Researcher: The target is acetyl xylan esterase from Actinomycetes, possibly just one domain of it, and the binder is a nanobody.

Target sequence: MSDAVIGKLADWIKEKNPEILELPEDLDIVETRTVTSLQFVEFLLYIEELRGSPIPADAMEIDSFRTLRSIADRHFAPTLATGE

Starting nanobody: EVQLVESGGGLVQPGGSLTLSCAASGSISRILSMAWYRQAPGKKRELVAEINIFGLIDYMDSVKGRFTISRDNAKNSVYLQMNSLRAEDTAVYYCAAYDRPSLGSIMEHWGQGTLVTVSS

Where is the site?

Modeller: It is largely helical, running from target Ser37 across a hydrophobic patch to Glu48 and nearby loops. Numbering is sequential along each chain, not an antibody scheme. All structures and binding changes are computed, and none is confirmed by measurement.

Researcher: Nanobody Asn52, in CDR2, hydrogen-bonds to target Ser37 and touches Val41. Is tyrosine in place of Asn52 a downgrade?

Modeller: Yes, a predicted downgrade. Tyrosine rests against target Ser37, Leu38 and Val41, but the hydrogen bonds vanish, as do those from nanobody Glu50. The ring probably crowds a polar network.

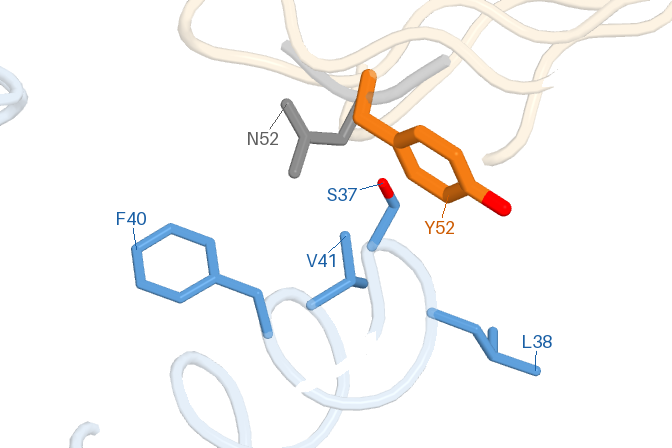
Tyrosine (orange) in place of Asn52 (gray), with target Ser37, Leu38 and Val41 in blue. The close-ups each come from a single predicted structure, whose polar contacts are dashed; the text follows the consensus of the predictions, so the two can differ.

Researcher: Leu103, in CDR3, lies against target Glu48, Gly52, Ser53 and Pro54. Does isoleucine in its place enhance affinity?

Modeller: No, predicted affinity is comparable. Isoleucine keeps only target Ser53 and Pro54, suggesting the other contacts contribute little.

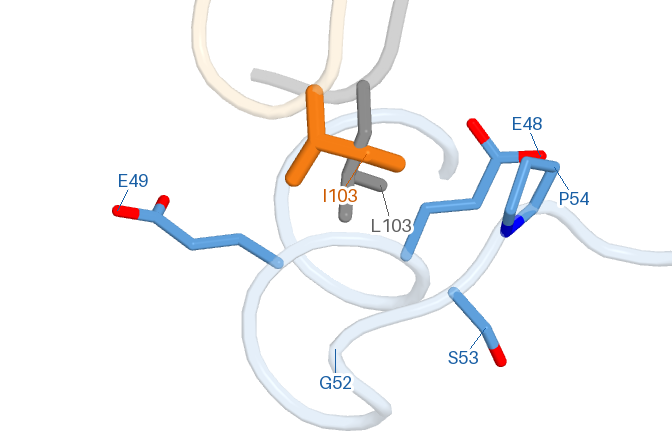
Isoleucine in place of Leu103, with target Glu48, Ser53 and Pro54.

Researcher: Arg30, in CDR1, grazes target Ile55 and Met60. Would binding be better or worse with isoleucine in its place?

Modeller: Neither, it is expected to be similar. Isoleucine settles against target Ala57 and Met60, apparently without net benefit.

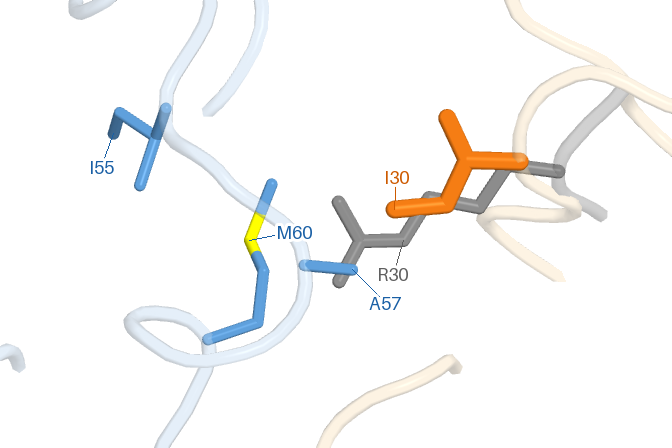
Isoleucine in place of Arg30, with target Ile55, Ala57 and Met60.

Researcher: Phe54, in CDR2, nestles among target Phe40, Met60, Ile62 and Phe65. Does tyrosine in its place make a worse binder?

Modeller: Yes, it is predicted to bind worse. Tyrosine reaches target Leu44 and hydrogen-bonds to the Met60 backbone, but loses Phe65. Burying a hydroxyl here may cost more than the bond repays.

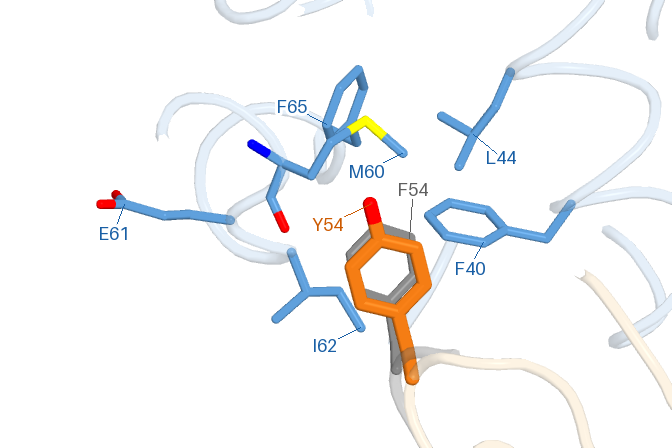
Tyrosine in place of Phe54, with target Phe40, Leu44, Met60 and Phe65.

Researcher: Ser105, in CDR3, has no lasting contact with the target. Is isoleucine in its place a step down?

Modeller: No, essentially a lateral move in the predictions. Isoleucine finds no stable partner either, which probably explains it.

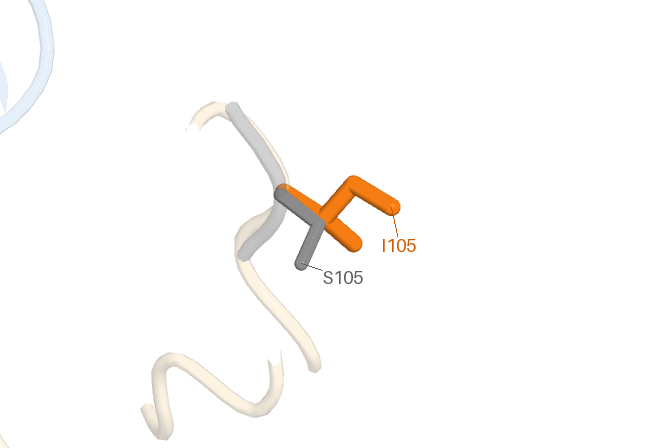
Isoleucine in place of Ser105, with no target residue close enough to draw.

Researcher: Glu50, in CDR2, touches target Ser37 and Leu38, hydrogen-bonding to the serine and the leucine's backbone. Does aspartate in place of Glu50 enhance affinity?

Modeller: Yes, predicted affinity is enhanced, and this design becomes the current lead. Aspartate keeps the bond to target Ser37 and the packing against Leu38. It adds no contact to explain the gain, though a shorter acid may fit more comfortably.

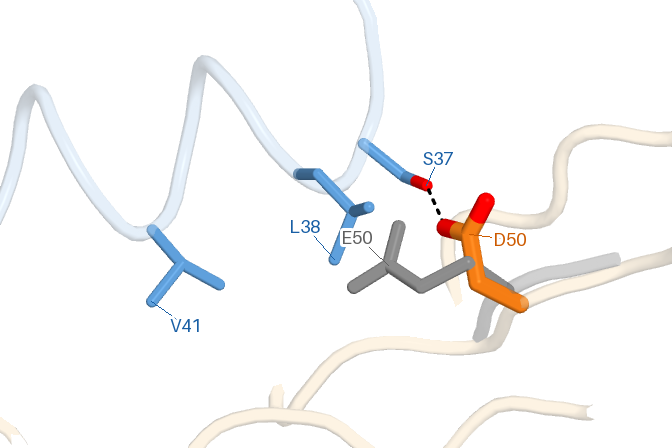
Aspartate in place of Glu50, with target Ser37, Leu38 and Val41.

Researcher: Asp58, in CDR2, forms a salt bridge with target Arg33, touches Thr36 and hydrogen-bonds to the Ser37 backbone. Is binding better or worse with proline in its place?

Modeller: Far worse, by prediction. No reliable bound arrangement emerges, so the new contacts are unknown. Proline lacks the carboxylate for those polar interactions and may also distort the backbone.

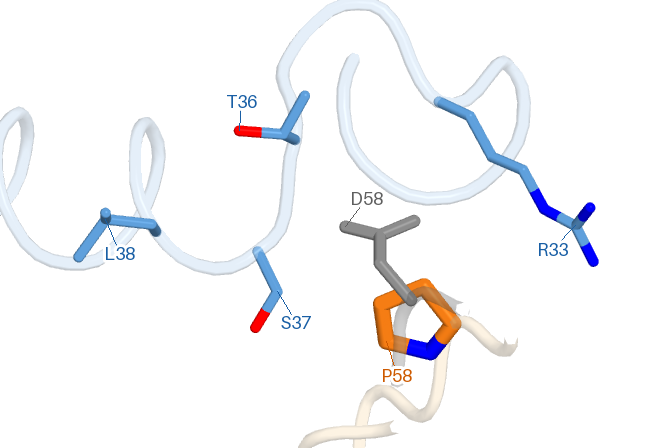
Proline in place of Asp58, with target Arg33, Thr36 and Ser37.

Researcher: Leu32, in CDR1, leans on target Val41 and Leu45. Does phenylalanine in its place weaken binding?

Modeller: No, modelled binding is about the same. The ring keeps target Val41 and trades Leu45 for Leu44 and Met60, plausibly an even hydrophobic exchange.

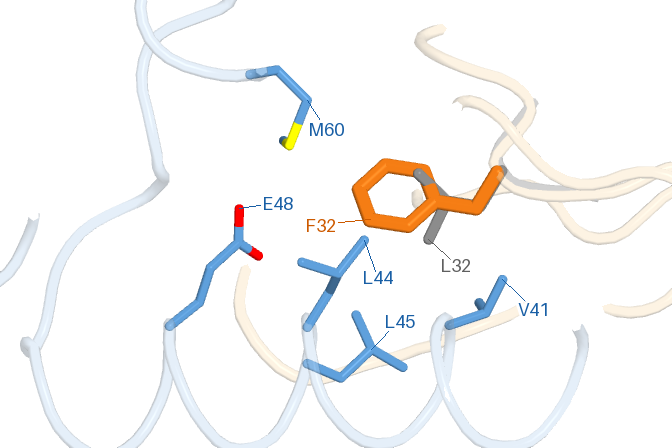
Phenylalanine in place of Leu32, with target Val41, Leu44, Leu45 and Met60.

Researcher: Nanobody Leu103 still meets target Glu48, Gly52, Ser53 and Pro54. With Asp50 now in the current lead, is isoleucine in place of Leu103 a downgrade?

Modeller: No, the prediction is a sideways move. Isoleucine retains all those partners, so this surface seems to accept either shape.

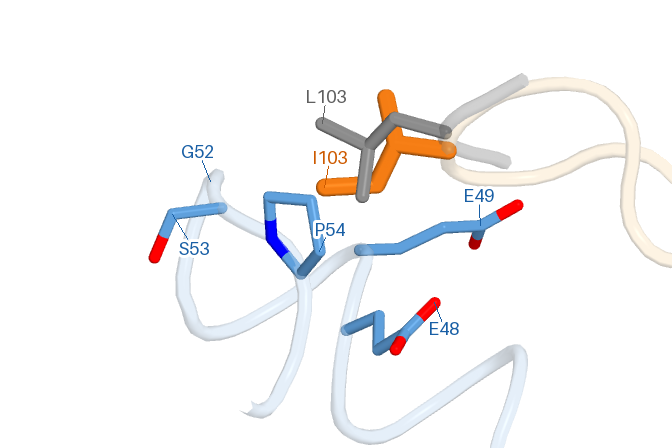
Isoleucine in place of Leu103, with target Glu48, Gly52, Ser53 and Pro54.

Researcher: In the current lead, Asn52 touches target Ser37 and hydrogen-bonds to its backbone. Does serine in place of Asn52 raise affinity?

Modeller: No, predicted affinity is greatly diminished. Serine only brushes target Ser37 and is probably too short to make the bond. A new backbone hydrogen bond from nanobody Leu56 does not compensate.

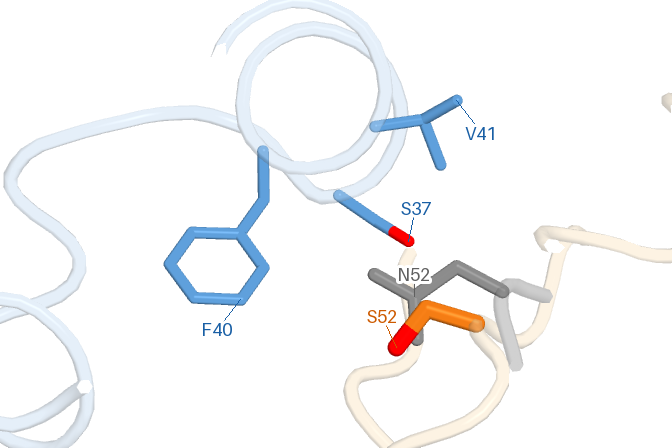
Serine in place of Asn52, with target Ser37, Phe40 and Val41.

Researcher: Would glutamine in place of Asn52, offering target Ser37 the same amide on a longer arm, bind better or worse?

Modeller: Much worse, the predictions say. Glutamine touches target Ser37 but misses the backbone bond, suggesting that the amide's exact placement matters.

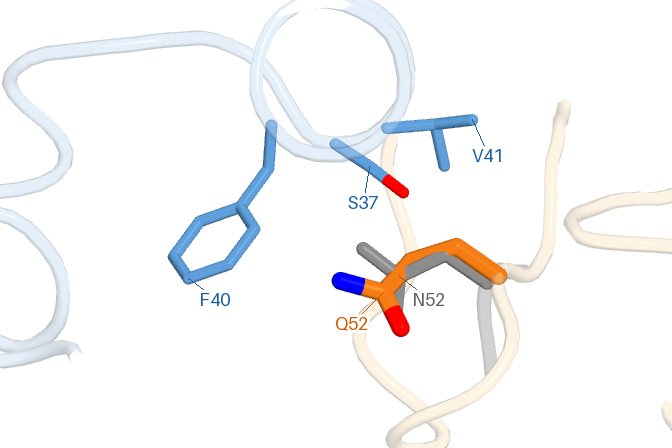
Glutamine in place of Asn52, with target Ser37, Phe40 and Val41.

Researcher: Is the nanobody a worse binder with arginine in place of Phe54, whose ring contacts target Phe40, Met60, Ile62 and Phe65?

Modeller: Yes, it is predicted to bind far worse, and it cannot be placed on the target with confidence. A charge is probably poorly tolerated among those nonpolar side chains.

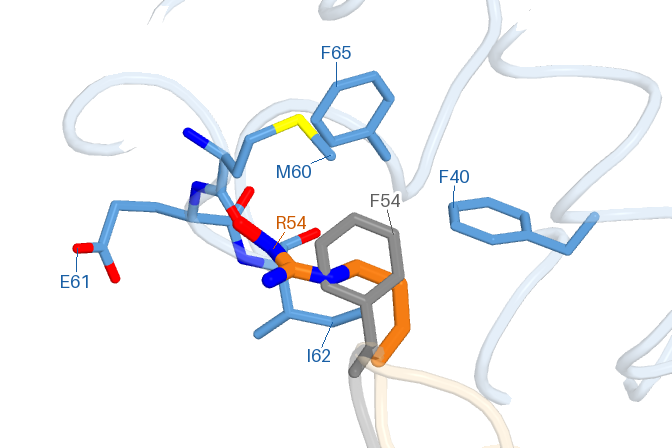
Arginine in place of Phe54, with target Phe40, Met60, Ile62 and Phe65.

Researcher: Should valine in place of Asn52, the partner of the target's Ser37 backbone, count as a downgrade?

Modeller: Yes, a large predicted downgrade. Valine sits against target Ser37 and Val41, but its side chain cannot hydrogen-bond. Tyrosine, serine and glutamine lose that backbone bond too, making it the likely common cause.

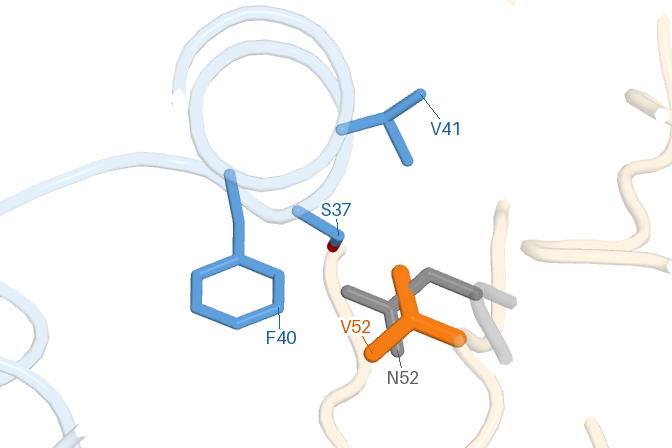
Valine in place of Asn52, with target Ser37, Phe40 and Val41.

Researcher: Nanobody Leu32 still contacts target Val41 and Leu45. Does tyrosine in its place improve affinity?

Modeller: Yes, computed affinity improves, so Tyr32 joins Asp50 in the current lead. Tyrosine keeps both contacts, adds target Leu44 and hydrogen-bonds to Glu48, although nanobody Tyr98 leaves target Leu38. Since phenylalanine brings no gain, the hydroxyl probably makes the difference.

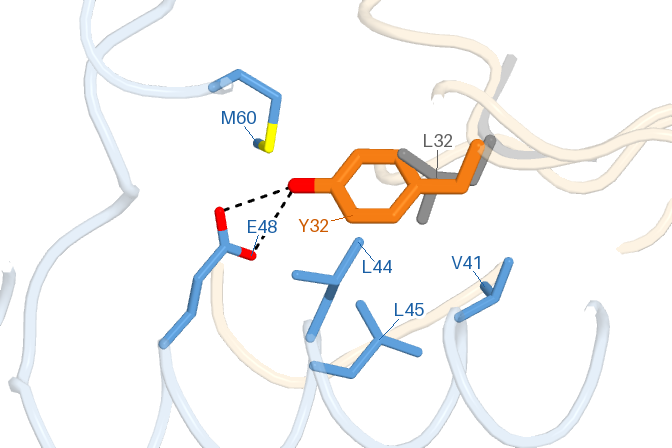
Tyrosine in place of Leu32, with target Val41, Leu44, Leu45 and Glu48.

Researcher: Nanobody Ser105 now just skims target Leu45. Would glycine in its place help or hurt?

Modeller: Neither, binding is expected to be similar. Glycine makes no persistent contact. Nanobody Arg100 and Leu103 lose some packing around target Glu48, apparently at little cost.

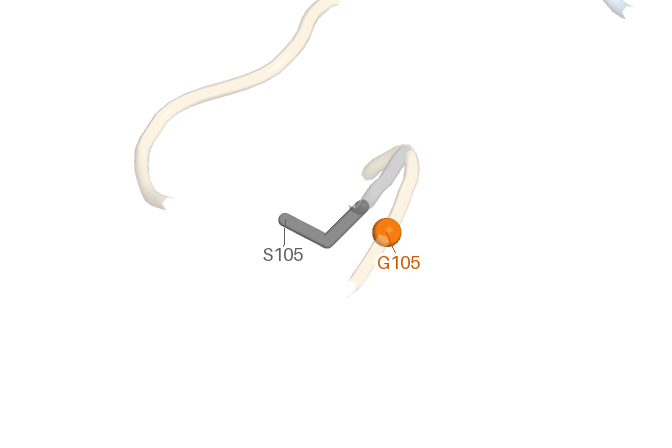
Glycine in place of Ser105, with no target residue near enough to show.

Researcher: Nanobody Arg30 now forms a salt bridge with target Glu48, hydrogen-bonds to the Ile55 backbone and touches Met60. Does tryptophan in its place make a poorer binder?

Modeller: Yes, modelled binding is weaker. Tryptophan lies against target Ala57 and Met60 without either polar bond. Arginine lacks those bonds in the starting design, which may be why isoleucine is tolerated there.

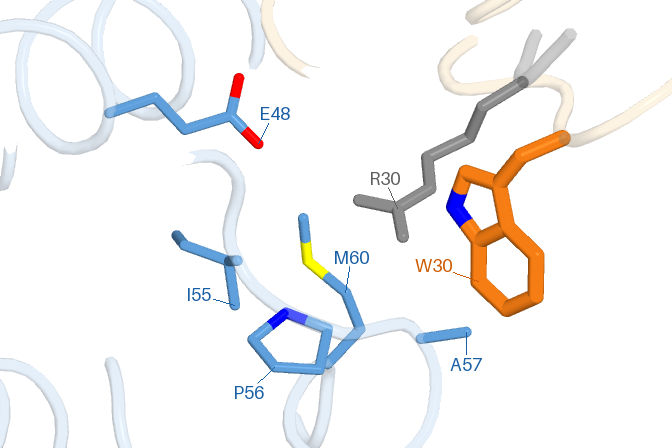
Tryptophan in place of Arg30, with target Glu48, Ile55, Ala57 and Met60.

Researcher: Nanobody Tyr32 covers target Val41, Leu44 and Leu45 and hydrogen-bonds to Glu48. Is valine in its place a step backward?

Modeller: Yes, a predicted step backward. Valine reaches only target Val41, and nanobody Arg30 loses its bond to target Ile55. Valine seems too small to span this helical face.

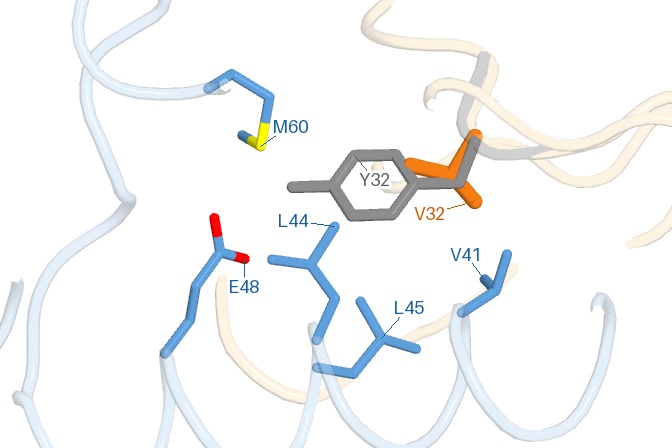
Valine in place of Tyr32, with target Val41, Leu44, Leu45 and Glu48.

Researcher: Nanobody Phe54 now touches target Phe40, Leu44, Met60, Glu61, Ile62 and Phe65. Does leucine in its place enhance affinity?

Modeller: Yes, predicted affinity rises, and Leu54 enters the current lead. Leucine keeps every partner except target Glu61, while nanobody Tyr32 and Asn52 gain packing against target Glu48 and Val41, respectively. A smaller, fully nonpolar side chain may let its neighbours settle closer.

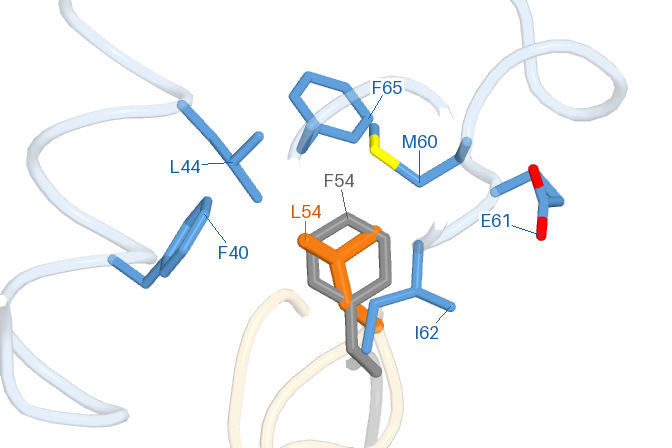
Leucine in place of Phe54, with target Phe40, Leu44, Met60, Ile62 and Phe65.

Researcher: In that lead, Tyr32 contacts target Val41, Leu44, Leu45, Met60 and its hydrogen-bond partner Glu48. Is binding worse with valine in place of Tyr32 here?

Modeller: Yes, it is predicted to be worse. Again only target Val41 remains, suggesting that tyrosine's reach and hydroxyl matter with either residue at nanobody position 54.

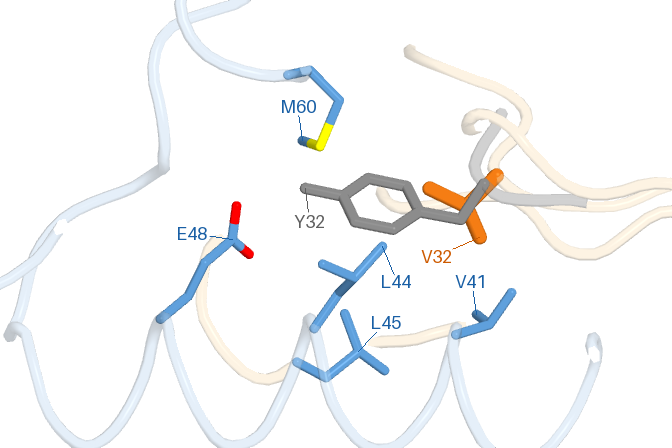
Valine in place of Tyr32, with target Val41, Leu44, Leu45, Glu48 and Met60.

Researcher: Which design is best overall?

Modeller: The one with tyrosine in place of Leu32, aspartate in place of Glu50 and leucine in place of Phe54. It is predicted to bind far better than the starting nanobody, and its interface is modelled with confidence.

Final sequence: EVQLVESGGGLVQPGGSLTLSCAASGSISRIYSMAWYRQAPGKKRELVADINILGLIDYMDSVKGRFTISRDNAKNSVYLQMNSLRAEDTAVYYCAAYDRPSLGSIMEHWGQGTLVTVSS

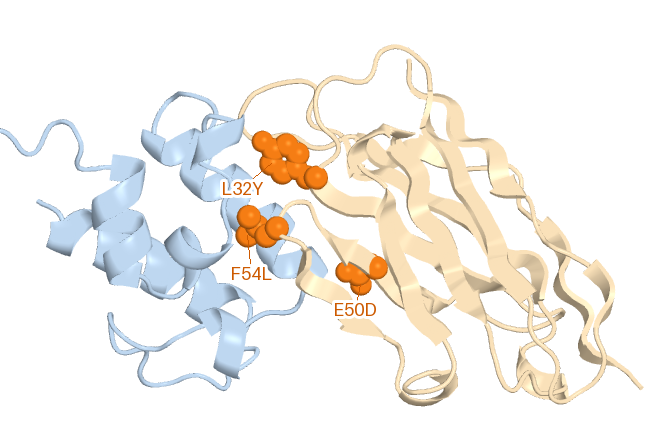
The whole final complex, with the target pale blue, the nanobody pale orange and side chains that differ from the start as orange spheres.

Researcher: What does this target want from a binder?

Modeller: Around target Ser37, the predictions favor precisely placed polar groups from CDR2: aspartate over glutamate at 50, asparagine at 52, and aspartate at 58, which also pairs with target Arg33. The hydrophobic cluster around target Phe40, Met60 and Phe65 favors a nonpolar residue at nanobody position 54, with leucine the best of those tried.

Along the target helix from Val41 to Glu48, they favor nanobody Tyr32, which combines packing with a hydrogen bond, and keeping Arg30 once it pairs with target Glu48. CDR3 appears more tolerant, accepting leucine or isoleucine at 103 and showing little preference at 105.

In the nanobody, the predictions argue against replacing Asn52, putting a hydroxyl or positive charge at 54, and using proline at 58, valine at 32 or tryptophan at 30.